The target is 30S ribosomal protein S9 from the Patescibacteria group: MPVKKQKKETVKKYYEAVGRRKTVTARARVMLGVKKEEITVNGRAFSEYFKSKEQLAIVRSPFVKTGITEFSVTLKVMGGGLQAQAVASRHAISRALVIAQPELKTILKTVDFLTRDPRKKERKKPGLKGARRAPQWSKR

The starting binder is a nanobody, numbered sequentially along its chain: EVQLVESGGGLVQAGGSLRLSCAASGSNVRFNGAGWYRQAPGKQRVVVASIDDDGEAYYSNSVKGRFTISRDNAKNTVYLQMNSLKPEDTAVYYCWLIKNRDDMYWGQGTQVTVSS

Predicted starting complex, target first:
């Protein structure tokens, strides 16, 4: 019997990592070298999924900080609210980028994108804990 | 404001060496991380080497073993020693530094051309 040859497509490698924030999980699959910038979240365009400018900036920030402009990312997020999902996605993307290119670790570490718990940035800048955001009339 | 000045680029034969320098000047110029991107014609920028505030260095697979990054904190300068250069190392090399999580700076770039 002739051996049936299975043709495997030549596809660019993706790098996968999981990120977390509180109870939220995000799985990122990052392809680099793709000429168009594209992010999808749970099957939807990321700008349809996340609507706040802050949340969009959070998800994009690993690429902004590293200067990577040719990528495709697929995110699957579970649990929590949109803010926590955006932070978990940043964590996942950042971890995937370090797997793909370990030389990015310095950038991503210095901006605290590789740490699940962001409390480290409060210790790096000593200041008044209770006023870490713009003042509000009510403290909530 | 921080300003970065790269130097040391040029034309070199394959197998040769170059040393790039990136000097930081301006007010409050201490940095927590630094490194080098390169951008070849028709390609996106890629990080080739980085060094953190602990002195730990990281390299892309394409330059590991051939390039060495170092820093002199007293002079606020970052160096890239490039040995065993290949034609595929031809690119504009940009230094970058991170002062803190919200402040990241780039240089203007220096051309490196490796002829075969």
């Amino acid at each position: 019997m002739p051996v049936k040859k299975q043709k495997k497509e030549t596809v660019k490698k993706y790098y996968e990592a999981v990120g977390r924030r509180k109870t939220v999980t995000a799985r990122a699959r990052v392809m680099l070298g793709v000429k168009k910038e594209e992010i999808t979240v749970n099957g939807r365009a990321f700008s349809e999924y996340f609507k706040s400018k802050e949340q969009l900036a959070i998800v994009r920030s690993p690429f902004v900080k590293t200067g990577i402009t040719e990528f495709s990312v697929t995110l699957k997020v579970m649990g929590g609210g949109l803010q926590a999902q955006a932070v978990a996605s940043r964590h996942a993307i950042s971890r995937a980028l370090v797997i793909a290119q370990p030389e990015l670790k310095t950038i991503l570490k210095t901006v605290d994108f590789l740490t699940r718990d962001p409390r480290k940035k409060e210790r790096k800048k000593p200041g008044l804990k209770g006023a870490r955001r713009a003042p509000q009339w009510s403290k909530r | 404001e921080v300003q970065l000045v790269e130097s040391g680029g040029g034309l070199v034969q394959a197998g040769g060496s170059l040393r790039l320098s990136c000097a930081a000047s301006g007010s409050n110029v201490r940095f927590n991380g630094a490194g080098w991107y390169r951008q070849a014609p028709g390609k996106q920028r890629v990080v080739v080497a980085s060094i953190d505030d602990d002195g730990e260095a990281y390299y892309s697979n394409s330059v590991k073993g051939r390039f060495t990054i170092s820093r002199d904190n007293a002079k606020n300068t970052v160096y890239l020693q490039m040995n065993s250069l290949k034609p595929e190392d031809t690119a504009v090399y940009y230094c970058w530094l991170i002062k803190n999580r919200d402040d990241m700076y780039w240089g203007q770039g220096t051309q490196v051309t490796v002829s075969s």

All structures and binding effects described here come from computation, and it would take experiments to confirm them.

The first design makes the change R101Y in the binder's CDR3 and shows a predicted loss against the starting sequence. Arg101 forms a salt bridge with the target's Asp112, packs against its Val111 and hydrogen-bonds through the backbone to its Lys65. With tyrosine, the complex cannot be placed reliably, so the new contacts are unknown. The missing positive charge or the rigid ring could be responsible. The starting sequence remains the running best.

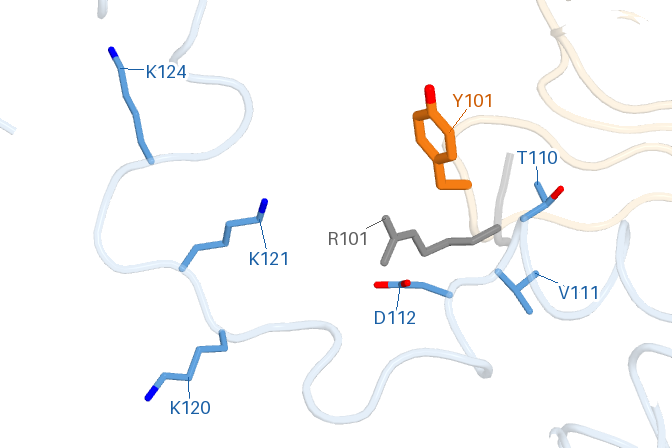
R101Y is shown near the target's Val111 and Asp112, with the old side chain in gray, the new one in orange and target residues in blue. Throughout, dashed lines are the polar contacts of just the one model drawn; the text follows the consensus of the predictions, so the two can differ.

With Y59W in CDR2, predicted affinity is essentially unchanged. The binder's Tyr59 only grazes the target's Glu103, and tryptophan does the same, although the binder shifts on the target. The larger ring finds no additional surface to cover, and the change is not kept.

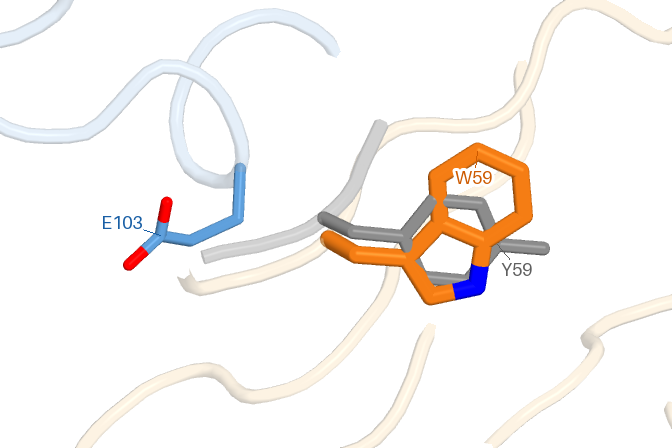
Y59W is shown beside the target's Glu103.

Y59L, at the same position, also ranks level with the running best. The binder again shifts, and leucine makes the same marginal contact with the target's Glu103. Since an aliphatic side chain serves as well as either aromatic one, position 59 appears to contribute little. Tyrosine stays.

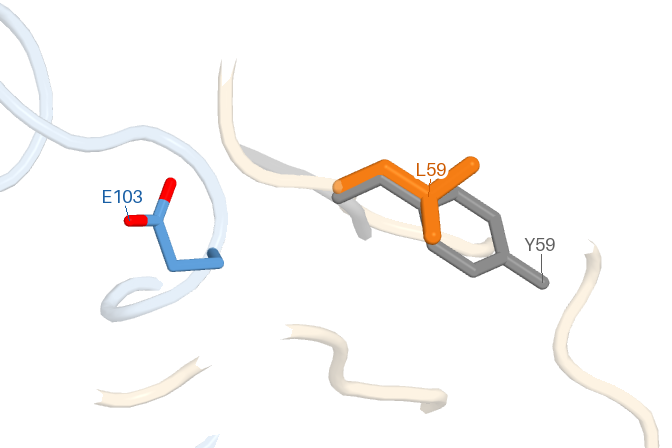
Y59L is shown with the target's Glu103.

The next design combines two CDR3 changes, W96F/R101A, and predicted affinity increases. The binder's Trp96 packs against the target's helical residues Thr106 and Ile107, whereas the smaller phenylalanine keeps only the hydrophobic contact with Ile107. Ala101 gives up the salt bridge to the target's Asp112 but retains the backbone hydrogen bond to Lys65 and the packing on Val111.

The binder also shifts, so the smaller side chains may let it settle more comfortably, but neither change can be credited separately. The salt bridge is evidently dispensable in this combination, which makes the ring a likelier cause of the R101Y result. This design becomes the running best.

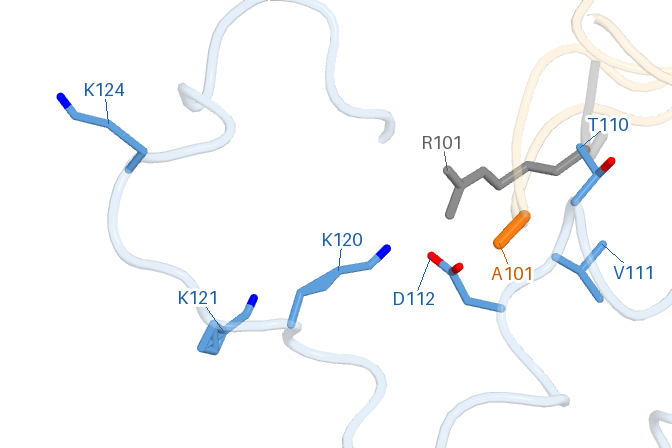
R101A is shown among target residues including Thr110, Val111 and Asp112.

S50G, in CDR2, brings neither a predicted gain nor a loss. The binder's Ser50 packs on the target's Thr106 and hydrogen-bonds both to that residue and to the backbone of Glu103. Glycine has no hydroxyl, but in a shifted pose its backbone bonds to Thr106, and the binder's Tyr58 comes to rest on the same threonine. These replacements may offset what is lost. Serine is retained.

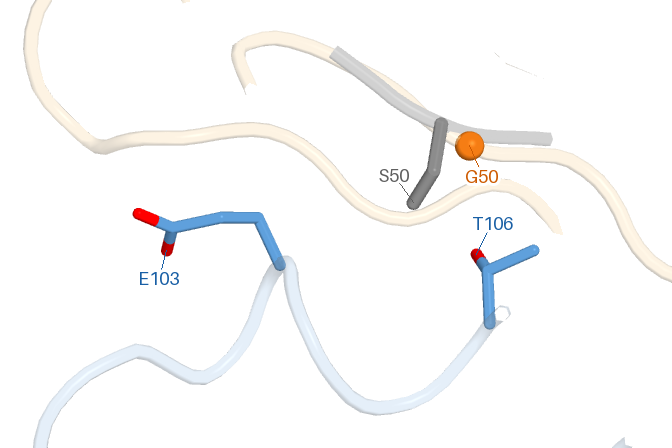
S50G is shown next to the target's Glu103 and Thr106.

Y58R, also in CDR2, leaves predicted affinity about where it was. Like the tyrosine, arginine lies against the target's Pro102, Glu103 and Lys105, and it adds a hydrogen bond to Thr106. However, its positive charge sits close to that of Lys105, and as the binder shifts, its framework residue Ser60 loses contact with Glu103. The benefits and costs plausibly cancel, and Tyr58 stays.

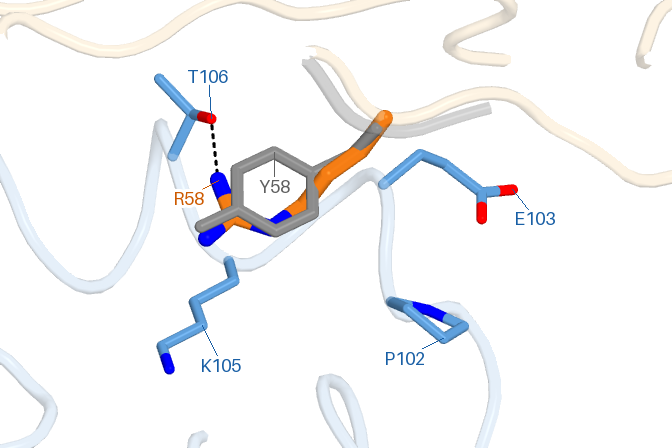
Y58R is shown with the target's Pro102, Glu103, Lys105 and Thr106.

A design carrying I51V in CDR2 ranks alongside the running best. Both isoleucine and valine merely brush the target's Thr106, so shortening this side chain removes little from the interface. The change is set aside.

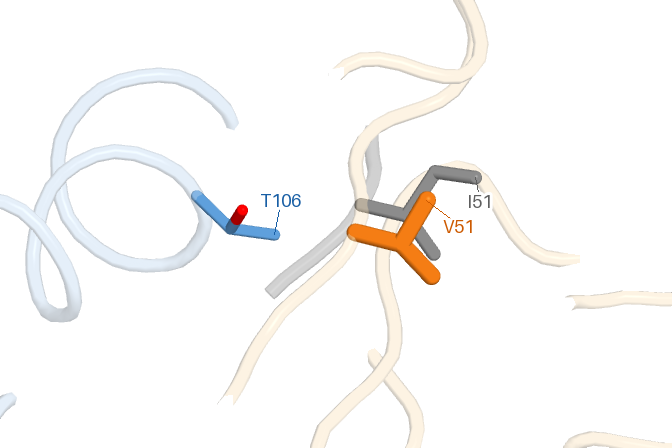
I51V is shown near the target's Thr106.

Y59T/D103F pairs a CDR2 change with one in CDR3, with no appreciable effect on predicted affinity. Thr59 has the same glancing contact with the target's Glu103 as the other residues tried there. The binder's Asp103 scarcely reaches the target's Arg132, and phenylalanine in its place makes no consistent contact. Elsewhere, the binder's Ile98 picks up packing on the target's Thr106, without an overall benefit. Both changed positions seem peripheral, and neither change is kept.

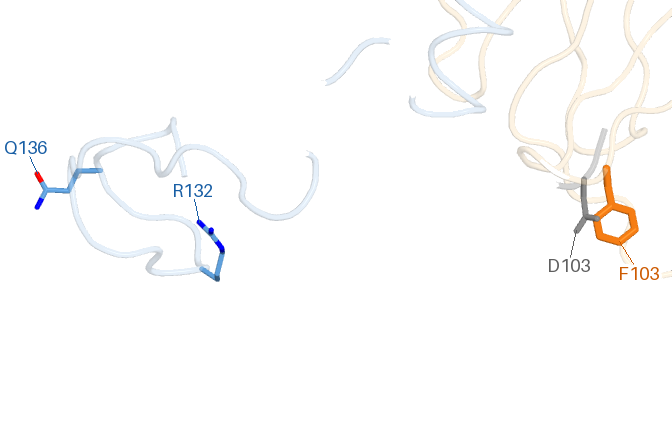
D103F is shown with the target's Arg132 and Gln136.

I98M in CDR3 gives a predicted gain. The binder's Ile98 packs against the target's Ile107 and Thr110, about a helical turn apart, and methionine covers the same residues. Being unbranched and more flexible, it may fit this surface more closely. A salt bridge also appears between the binder's Asp53 and the target's Lys109, so part of the benefit could be indirect. Met98 joins Phe96 and Ala101 in the running best.

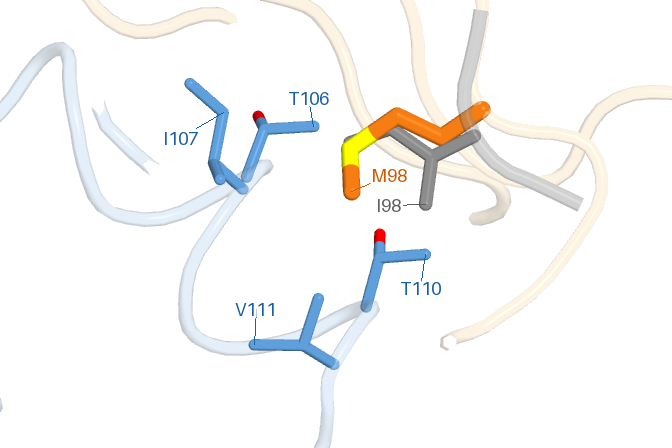
I98M is shown with the target's Thr106, Ile107, Thr110 and Val111.

Predicted affinity decreases sharply with F96V in CDR3. The binder's Phe96 rests on the target's Ile107, while the valine design yields no dependable model of the complex. Valine is hydrophobic too, but it is short and branches close to the backbone. Because tryptophan and phenylalanine both reach Ile107, the likely requirement is a side chain large enough to span that distance. Phe96 stays.

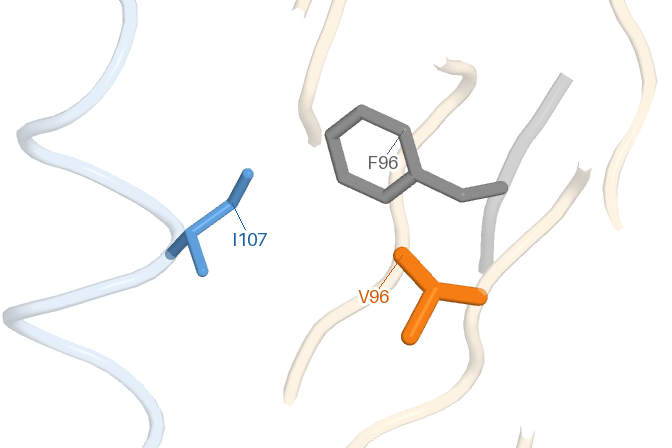
F96V is shown beside the target's Ile107.

With D54N in CDR2, the design scores neither above nor below the running best to any real degree. The binder's Asp54 forms a salt bridge with the target's Lys109, which the uncharged asparagine hardly contacts. The neighboring binder residues Asp52 and Asp53 can also pair with this lysine, which may make any one carboxylate expendable. The aspartate is retained.

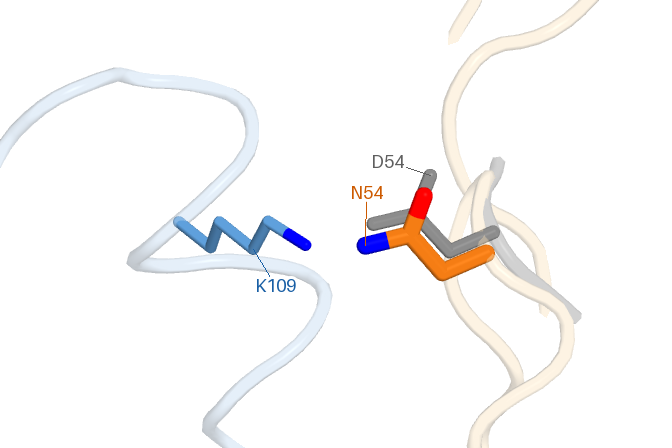
D54N is shown with the target's Lys109.

A101W, in CDR3, produces a large predicted loss. At this stage the binder's Ala101 simply packs on the target's Val111. Tryptophan keeps that contact and extends to Asp112 and Glu122, so touching more of the target is no guarantee of improvement. Its bulky, mostly nonpolar ring may crowd the site or shield those acidic groups from water. Together with R101Y, this suggests that aromatic rings suit the position poorly. Alanine stays.

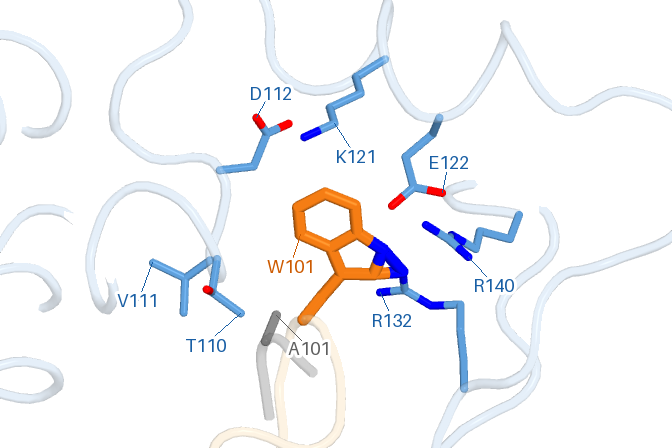
A101W is shown among target residues including Val111, Asp112 and Glu122.

The design S50N/A101P changes CDR2 and CDR3 together and scores far below the running best. The binder's Ser50 hydrogen-bonds to the target's Glu103 and Thr106, and its Ala101 packs on Val111, but the altered complex is too uncertain to show what replaces these contacts. Asparagine needs more room than serine, while proline restricts the backbone and removes its amide hydrogen. Either or both could be at fault, and neither is carried forward.

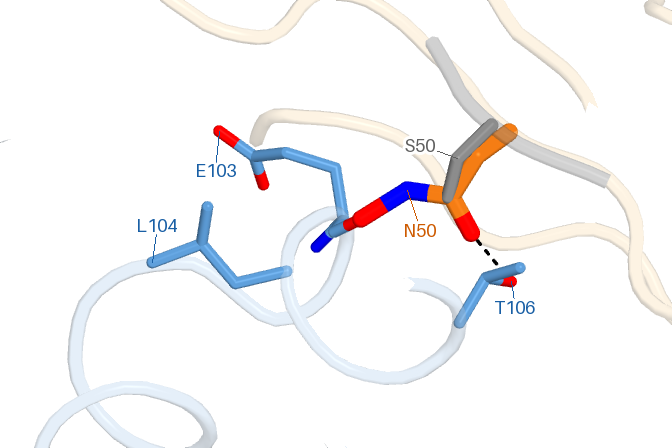
S50N is shown near the target's Glu103, Leu104 and Thr106.

With S50Q alone, predicted affinity is much lower. Again no trustworthy arrangement emerges to replace the one in which the binder's Ser50 bonds to the target's Glu103 backbone and Thr106. Glutamine can form hydrogen bonds, yet it fares far worse than glycine, which has no side chain at all. Space against the helix therefore seems to be the constraint, an explanation that would also fit the asparagine design. Ser50 remains.

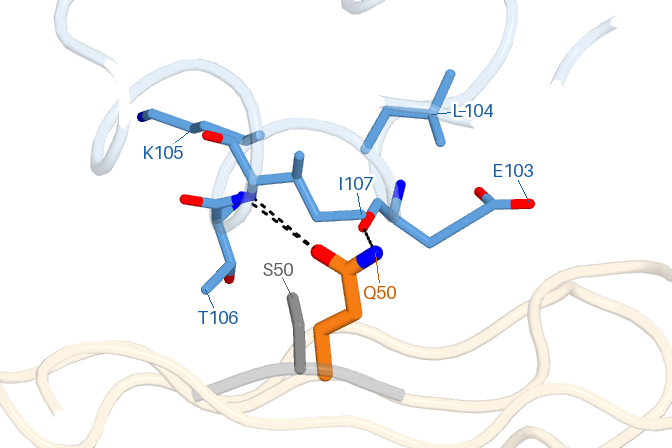
S50Q is shown with the target's helical stretch from Glu103 to Ile107.

N32K, in CDR1, ranks higher than the running best. Asparagine and lysine alike make only faint contact with the target's Thr110, and the salt bridge from the binder's Asp53 to the target's Lys109 disappears. The contacts do not account for the predicted gain. The change is kept.

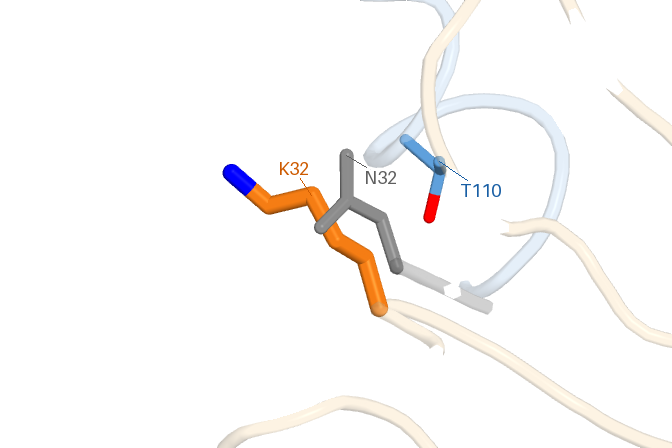
N32K is shown beside the target's Thr110.

The best design overall carries N32K/W96F/I98M/R101A and ranks far higher than the starting nanobody, with moderate confidence in its modelled interface. Its sequence is: EVQLVESGGGLVQAGGSLRLSCAASGSNVRFKGAGWYRQAPGKQRVVVASIDDDGEAYYSNSVKGRFTISRDNAKNTVYLQMNSLKPEDTAVYYCFLMKNADDMYWGQGTQVTVSS

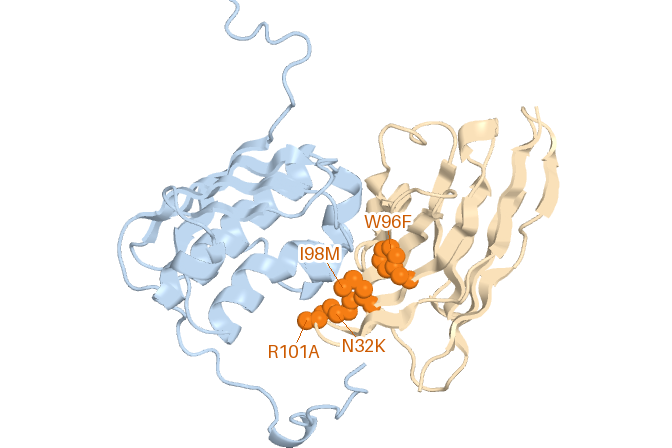
The whole final complex is shown with the target in pale blue, the binder in pale orange and the side chains that differ from the start as orange spheres.

For this target, the predictions favor a binder that fits closely along the helical surface from Glu103 to Val111. In CDR3, they favor an aromatic residue at position 96 to reach the target's Ile107, methionine at 98 to cover Ile107 and Thr110, and a small residue at 101 against Val111. Phe96 and Ala101 are supported as a pair. In CDR1, lysine is preferred to asparagine at 32, for reasons that remain unclear.

In CDR2, position 50 is best kept as small as serine or glycine against the target's Thr106. Tyrosine or arginine at 58 can lie across Glu103 and Lys105, and Asp52 and Asp54 complement Lys109, although the charge at 54 is dispensable. The framework adds Val47 against the target's Glu103 and Leu104, Ser60 against Glu103, and Gln44 at the loop residues Thr69 and Glu70, but alternatives at these positions are untested. The changes tried at binder positions 51, 59 and 103 make little difference. The predictions argue against valine at 96, glutamine at 50, aromatic rings at 101, and the combination of Asn50 with Pro101.